Mutating a nanobody against a Bacteroidales DUF4286 family protein

Target, a DUF4286 family protein from Bacteroidales: MIVYNTTFHIHKDIVDECLEYLKNSYIPKASESGILYSPYLRRILDSRNEEGESFSVQFHTRDIDSLNEWVRKEGGALQQDLIGRYKEKIAGFSTLLEDIELPK

Starting nanobody, numbered sequentially along the chain: QVQLVESGGGLAQAGGSLRLSCAASGRTISDLTMAWFRQPPGKEREFVAAGNEPYDTTYYADSVKGRFTISRDNAKNTVYLQMNSLKPEDTAVYYCAASDRKFSLRGKYYDYWGQGTQVTVSS

The two are predicted to dock like this:
């Protein structure tokens, strides 16, 4: 299984509003089809500075092909909406993680 | 390590068009976020346009939306900025920039920069 993580750098002026948008719009829409599931929104500790702070939004997906399907069908529009809403006050960086099974 | 070289700048009249090119070497542009910034005379560098190929997304500054188009030719490893309906306020040094896996409208998130090309638009 793949974890799709995006680290958002959010300007201090809009942190509270942006978190509400992530919780109530972005995350529900991103997982609407079920291709991405098991969402987490996490504050990145020690990321706060004069400009703002960073947060992680994570989803599980089955495999890379599933992620690519989601990107083609839904991801572009969501990214456009996010950047269009917050412009220079938000930046993002995405990483892919693969689950390594732990002992039961 | 990525090298970026802009070309296609010059003098244009208001209402005219120019096409800027940014030739990249060292890495394929299909792996990068490619962007254009500009620095008007006596002003700070500002965002113009960006394209993120994995997401097939483009972003434009409000001042150029509908007039400018970012595009790329992966075979030539080159990014373009088609500038139509030019205005005197489009006068600036235009810079090509690239970022590895980041997306932002802010220049600080871009790792690689070209030397810039001058665009001058007369009334």
């Amino acid at each position: 299984m793949i974890v799709y993580n995006t680290t958002f750098h959010i300007h201090k002026d809009i942190v509270d509003e942006c978190l509400e948008y992530l919780k109530n719009s972005y995350i529900p829409k991103a997982s609407e089809s079920g291709i991405l599931y098991s969402p987490y929104l996490r504050r990145i500790l020690d990321s706060r500075n004069e400009e703002g702070e960073s947060f992680s939004v994570q989803f599980h997906t089955r495999d890379i092909d599933s992620l690519n399907e989601w990107v083609r069908k839904e991801g572009g529009a969501l990214q456009q909406d996010l950047i269009g809403r917050y412009k220079e006050k938000i930046a993002g960086f995405s990483t892919l993680l693969e689950d390594i099974e732990l002992p039961k | 390590q990525v090298q970026l070289v802009e070309s296609g700048g010059g003098l244009a009249q208001a209402g005219g068009s120019l096409r800027l090119s940014c030739a990249a070497s060292g890495r394929t542009i299909s792996d990068l976020t490619m962007a254009w910034f500009r620095q008007p005379p006596g002003k700070e560098r500002e965002f113009v346009a960006a394209g993120n190929e994995p997401y097939d997304t483009t972003y434009y500054a409000d001042s150029v939306k509908g007039r400018f188009t970012i595009s790329r030719d992966n075979a030539k490893n080159t990014v373009y900025l088609q500038m139509n309906s030019l205005k005197p306020e489009d006068t600036a040094v235009y810079y090509c920039a690239a970022s590895d896996r980041k997306f932002s409208l802010r220049g600080k998130y871009y790792d690689y920069w070209g030397q810039g090309t001058q665009v001058t638009v007369s009334s």

All structures and binding outcomes here were computed by prediction, and none was measured.

Step 1. In the binder's CDR3, phenylalanine 103 and leucine 105 both went to valine. Phe103 had rested against target Ile83 and Gly92, and Leu105 against target Ile83, Lys87 and Glu88. This variant was predicted to be a far weaker binder than the starting design and was dropped. No reliable pose emerged; shortening the hydrophobic side chains probably left a gap, though neither mutation could be blamed alone.

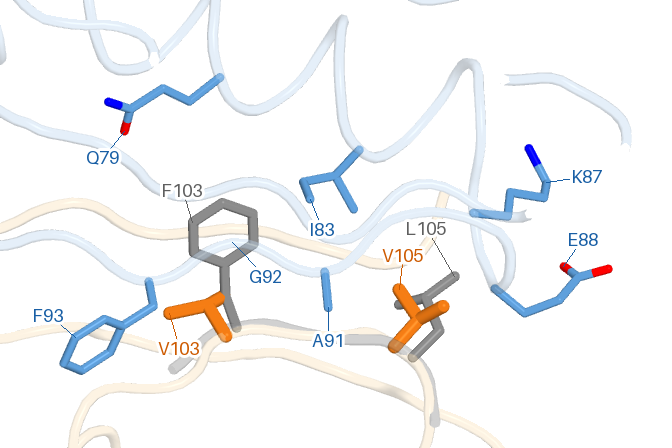
Phenylalanine 103 and leucine 105 to valine near target Ile83, Lys87, Glu88 and Gly92, with old side chains gray, new ones orange and target residues blue. In every panel, a dashed line is a polar contact in that particular model; some don't hold up in repeat predictions, and the text doesn't count them.

Step 2. Next came tyrosine 55 to histidine, in CDR2. The tyrosine had hydrogen-bonded to target Tyr4 and touched Val71 and Gln79. The computed verdict was a large loss, so tyrosine stayed. The complex could not be modelled convincingly, perhaps because the smaller, more polar ring covered this helical surface poorly.

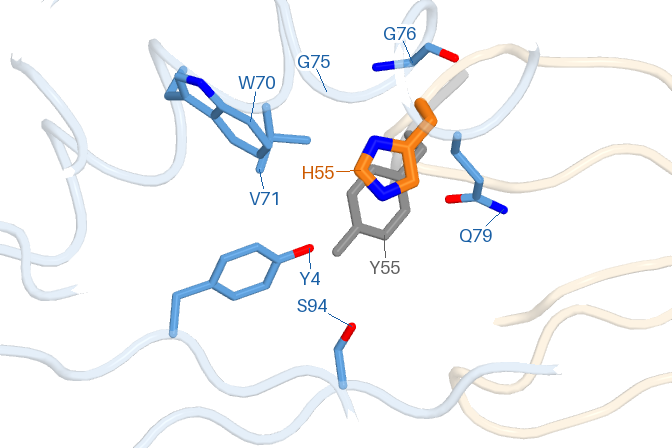
Tyrosine 55 to histidine near target Tyr4, Val71 and Gln79.

Step 3. In CDR3, serine 104 to glycine removed a side chain beside target Ala91. With glycine installed, the binder was predicted to be about equivalent, and serine was retained. Gly104 only grazed target Ile90 and Ala91, while binder Phe103 picked up contact with Ala91. The serine side chain apparently contributed little.

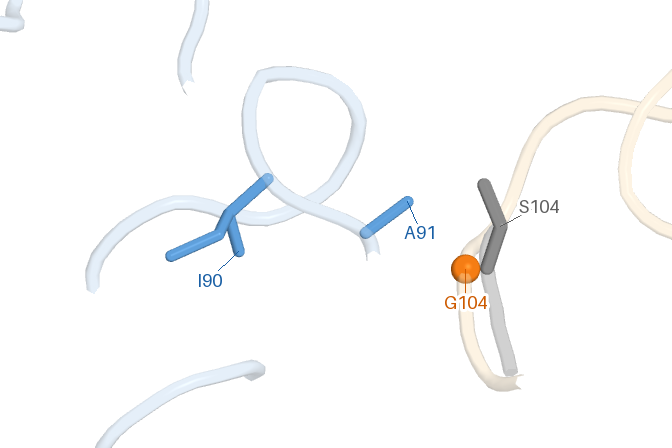
Serine 104 to glycine beside target Ile90 and Ala91.

Step 4. Two CDR3 mutations came together: arginine 106 to tryptophan and tyrosine 109 to arginine. Arg106 had formed a salt bridge with target Glu51 and touched Glu88; Tyr109 had lain against target His9 and Ala91. Predicted binding was far worse than the working design's, and both were discarded. There was no dependable pose to inspect. Either the bulky tryptophan or the replacement of an aromatic ring by a charge could have been responsible.

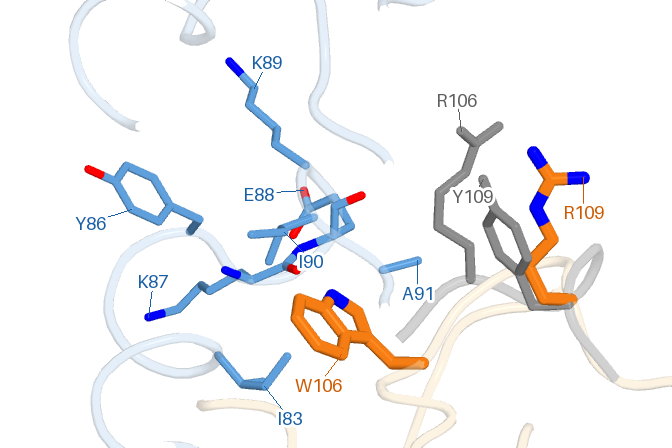
Arginine 106 to tryptophan and tyrosine 109 to arginine, overlaid on the earlier pose near target Lys87, Glu88 and Ala91.

Step 5. The mutation was phenylalanine 103 to serine, alone. Besides touching target Ile83 and Gly92, this residue had shared a backbone hydrogen bond with Gly92. Introducing serine was predicted to lower binding sharply, and it was rejected. No trustworthy pose was found. Serine could still offer the same backbone bond, so the missing ring was the likelier cause.

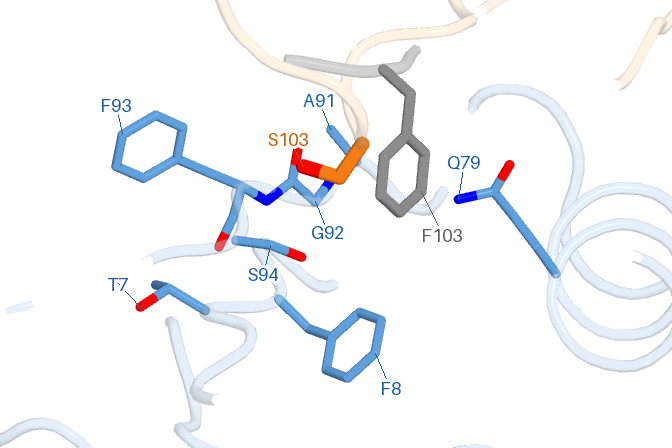
Phenylalanine 103 to serine, overlaid on the earlier pose near target Phe8, Gln79 and Gly92.

Step 6. In CDR3, lysine 108 to glutamine neutralized a salt-bridge partner of target Glu51. So mutated, the binder was expected to bind about as strongly, and the working design stood. Gln108 scarcely reached Glu51, while binder Arg101 gained a backbone hydrogen bond with target Ser94. The bridge seemed dispensable, possibly because binder Arg106 also paired with Glu51.

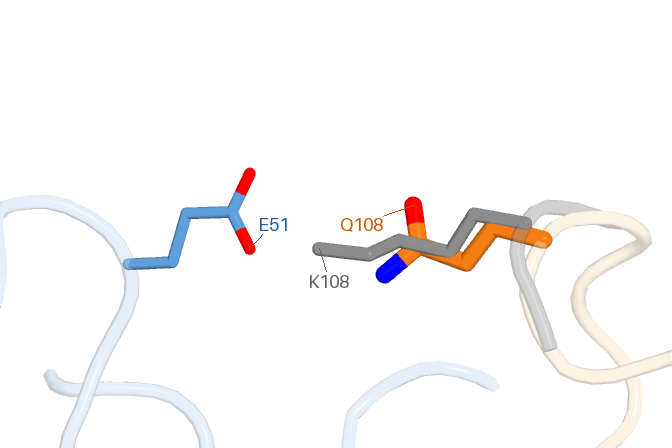
Lysine 108 to glutamine beside target Glu51.

Step 7. This step changed phenylalanine 103 to proline, at the contact with target Ile83 and Gly92. The proline variant was a much weaker binder in the prediction and was set aside. Its placement on the target was uncertain. Proline lacks both the aromatic ring and a backbone NH, so it may have disrupted packing and pairing with Gly92 alike.

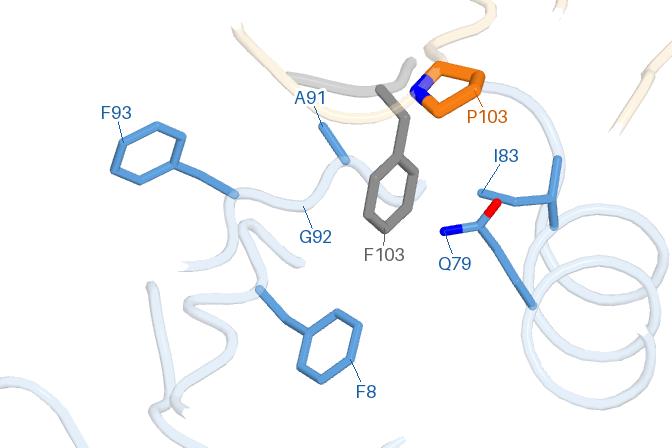
Phenylalanine 103 to proline, overlaid on the earlier pose near target Phe8, Ile83 and Gly92.

Step 8. Proline 54 to phenylalanine in CDR2 was paired with arginine 101 to valine in CDR3. Pro54 had just brushed target Val71, and Arg101 had leaned on target Phe93. The computed verdict was a gain, and both mutations entered the working design. Phe54 settled against target Tyr4 and Val71, while Val101 kept the Phe93 contact. Binder Lys102 gained contacts with target Gly92 and Ser94, although binder Tyr55 left Val71. Better hydrophobic coverage was a plausible reason, but the credit could not be divided.

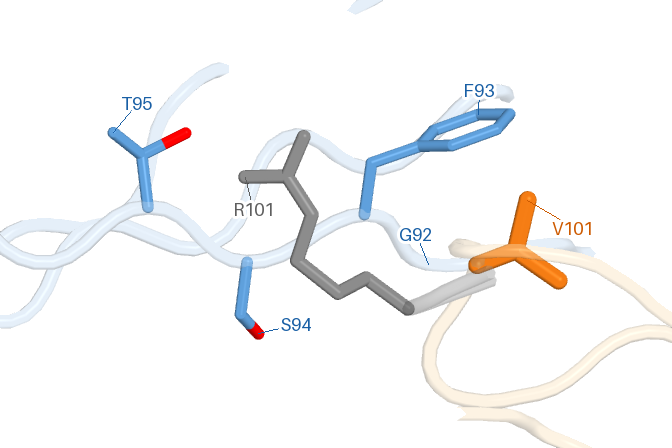
Arginine 101 to valine near target Gly92, Phe93 and Ser94.

Step 9. In CDR2, asparagine 52 to isoleucine altered a residue in marginal contact with target Gln79. With isoleucine in place, the binder was predicted to be inferior, so asparagine remained. Ile52 was equally peripheral, but contacts shifted around it: among other changes, binder Thr57 lost its hydrogen bond to Gln79 and its contact with target Gln80. The effect was probably indirect, through the loop's shape.

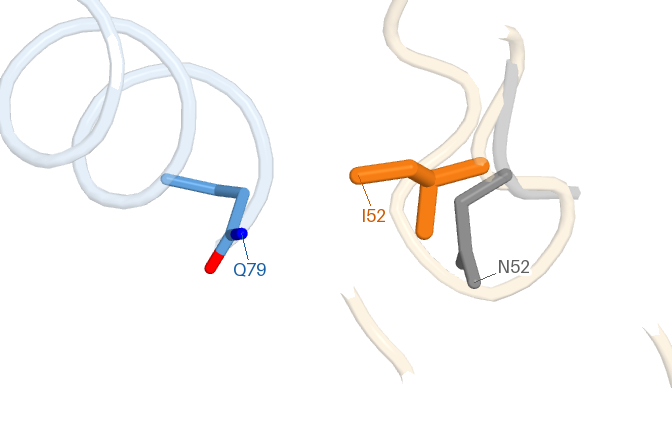
Asparagine 52 to isoleucine beside target Gln79.

Step 10. The mutation tyrosine 55 to histidine returned, now beside binder Phe54. Here the tyrosine had hydrogen-bonded to target Tyr4 and covered Gly75, Gly76 and Gln79. Modelled binding was far below the working design's, and histidine was again dropped. His55 engaged only Gln79, through packing and a hydrogen bond. That new bond apparently could not make up for the lost coverage.

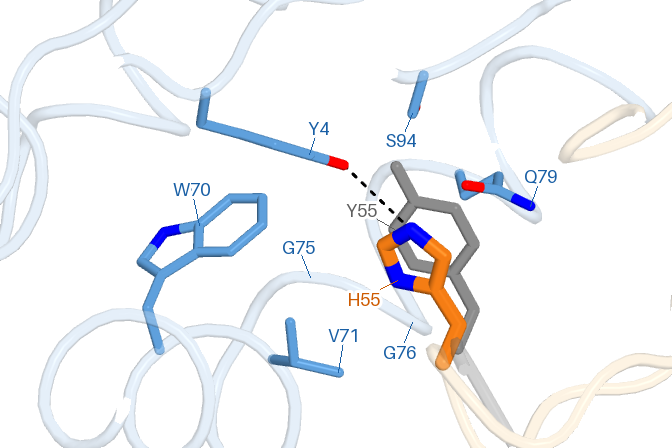
Tyrosine 55 to histidine near target Tyr4, Gly75, Gly76 and Gln79.

Step 11. This step combined leucine 105 to isoleucine with arginine 106 to serine. Leu105 had touched target Ile83, Lys87 and Glu88, and Arg106 had bridged to target Glu51 and touched Glu88. Introducing the pair was predicted to leave binding roughly intact; neither was carried forward. Ile105 lost Ile83, and Ser106 kept only Glu88. As in step 6, one salt bridge to Glu51 appeared expendable.

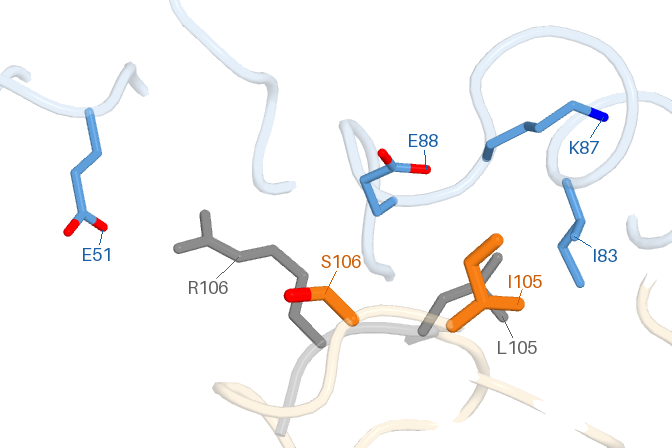
Leucine 105 to isoleucine and arginine 106 to serine near target Glu51, Ile83, Lys87 and Glu88.

Step 12. In CDR3, the mutation was lysine 102 to glutamine. The lysine's backbone had hydrogen-bonded to target Gln79 and Gly92, and the residue had touched target Ser94. With this change the binder was expected to bind more strongly, and it became the working design. Gln102 kept the Gly92 bond and added one to Ser94. Elsewhere, binder Asp62 formed a salt bridge with target Lys87, and several packing contacts shifted. A neutral amide probably suited this uncharged, polar spot better than a positive charge.

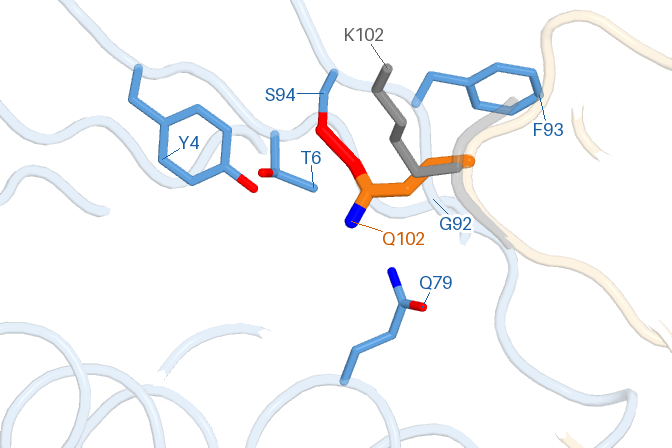
Lysine 102 to glutamine near target Gln79, Gly92 and Ser94.

Step 13. Next was phenylalanine 103 to glutamate. The ring now sat among target Phe8, Gln79, Ile83, Ile90, Ala91 and Gly92. The glutamate variant was predicted to be a far weaker binder and was discarded. No credible pose resulted, likely because a carboxylate is costly to bury in a mostly hydrophobic pocket.

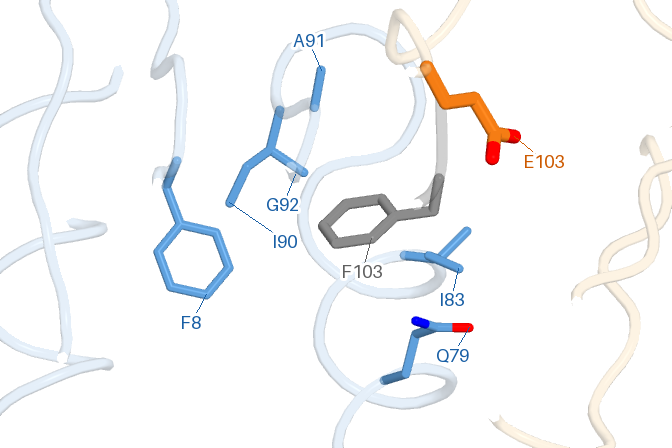
Phenylalanine 103 to glutamate, overlaid on the earlier pose near target Phe8, Ile83 and Ile90.

Step 14. In CDR2, tyrosine 55 to phenylalanine removed the hydroxyl from a residue that had hydrogen-bonded to target Tyr4 and touched Val71 and Gln79. The computed verdict was a gain, and Phe55 joined the working design. The ring spread over target Val71, Gly75, Gly76 and Gln79. Binder Gln102 gained a hydrogen bond to Gln79, and binder Phe103 reached target Leu82. Glycines leave a helix surface open, and lying flat there seemed worth more than the Tyr4 bond.

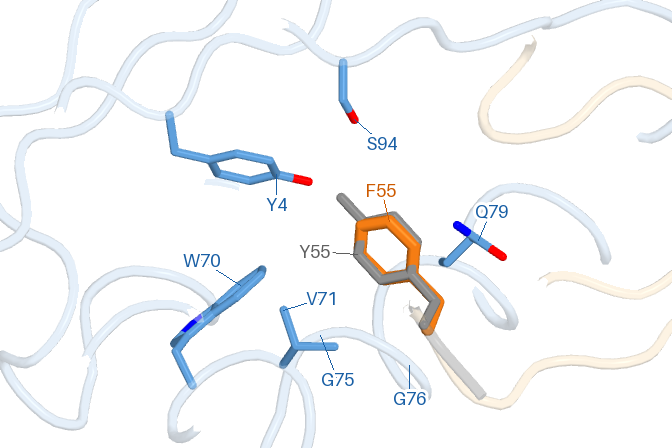
Tyrosine 55 to phenylalanine near target Tyr4, Val71, Gly75, Gly76 and Gln79.

Step 15. The same chemistry was tried in CDR3, with tyrosine 109 to phenylalanine. Tyr109 had contacted target His9, Ala91 and Phe93. With phenylalanine installed, the binder was predicted to be inferior, so tyrosine stayed. Phe109 kept Ala91 and Phe93 but lost His9, suggesting that the hydroxyl supplied useful reach toward that polar residue.

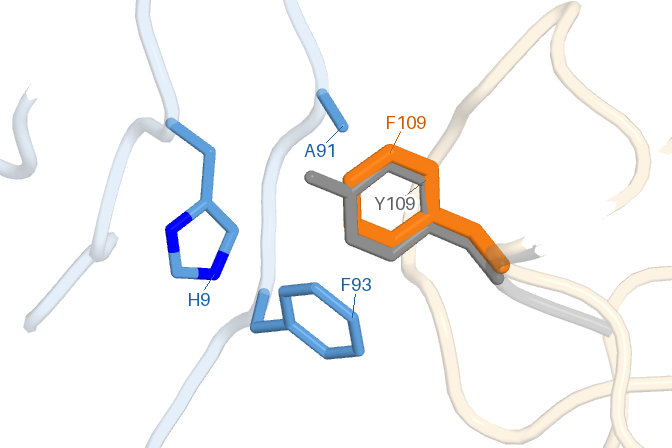
Tyrosine 109 to phenylalanine near target His9, Ala91 and Phe93.

Step 16. This step paired phenylalanine 55 to tyrosine with lysine 108 to tyrosine. Phe55 had covered target Val71, Gly75, Gly76 and Gln79, and Lys108 had bridged to target Glu51. Predicted binding was much worse than the working design's, and both were rejected. Tyr55 left the glycines, touching target Tyr4 and Val71 and hydrogen-bonding to Ser94. Tyr108 found no stable partner, and binder Asp62 lost its bridge to target Lys87. Reversing step 14 probably explained part of the drop, but the share due to Tyr108 was unknown.

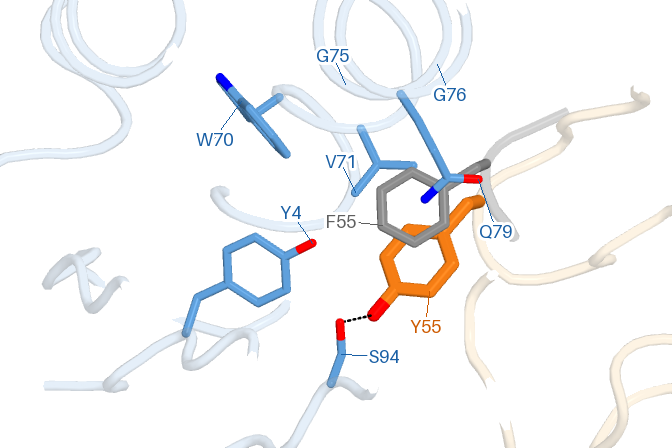
Phenylalanine 55 to tyrosine near target Tyr4, Val71, Gly75, Gly76 and Ser94.

Step 17. The mutation phenylalanine 55 to leucine replaced the ring lying across target Val71, Gly75, Gly76 and Gln79. Introducing leucine was predicted to lower binding greatly, and phenylalanine was kept. Leu55 held Val71 and Gln79 but missed both glycines. Hydrophobicity alone seemed insufficient without a broad, flat face.

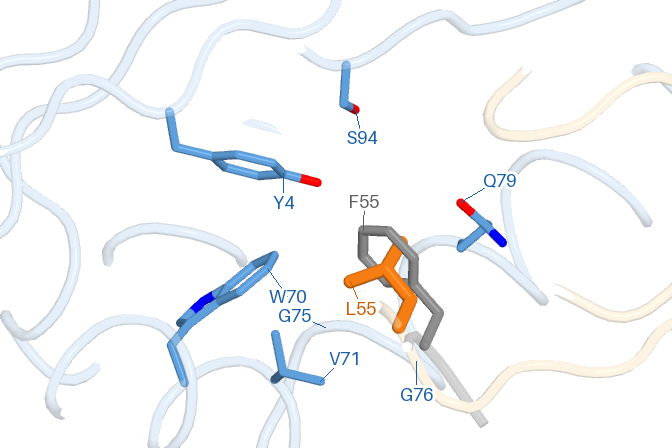
Phenylalanine 55 to leucine near target Val71, Gly75, Gly76 and Gln79.

The best design came from step 14 and carried proline 54 to phenylalanine, tyrosine 55 to phenylalanine, arginine 101 to valine and lysine 102 to glutamine. It was predicted to bind far better than the start, with a confidently modelled interface.

Final nanobody: QVQLVESGGGLAQAGGSLRLSCAASGRTISDLTMAWFRQPPGKEREFVAAGNEFFDTTYYADSVKGRFTISRDNAKNTVYLQMNSLKPEDTAVYYCAASDVQFSLRGKYYDYWGQGTQVTVSS

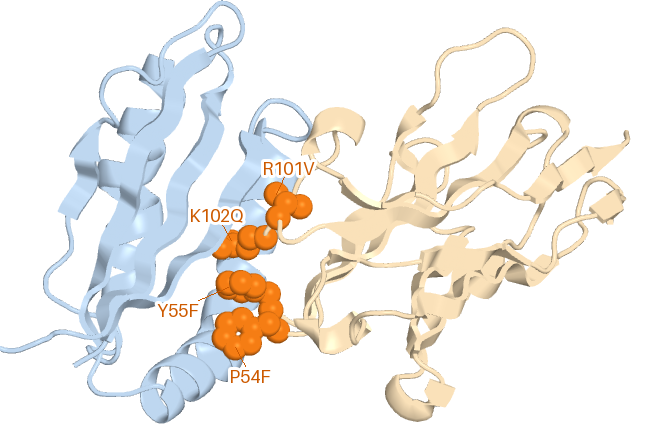
The final complex, with the target pale blue, the binder pale orange and side chains that differ from the start as orange spheres.

The predictions favored a binder built around two phenylalanines: Phe103 in the pocket lined by target Phe8, Leu82, Ile83 and Ile90, and Phe55 across target Val71, Gly75, Gly76 and Gln79. Between them, they favored a neutral Gln102 hydrogen-bonding to target Tyr4, Gln79, Gly92 and Ser94. Binder Tyr109 did better with its hydroxyl, reaching target His9. The hydrophobic binder residues Phe54, against target Leu67 and Val71, and Val101, against target Phe93, were supported only as a pair. Binder Thr57 and Thr58 bonded to target Gln79 and Gln80 but were never varied.

Binder positions 104, 105, 106 and 108 tolerated some substitutions, and either salt bridge to target Glu51 could go, though losing both was untested. The predictions argued against small or charged residues or proline at binder position 103, histidine or leucine at 55, and isoleucine at 52.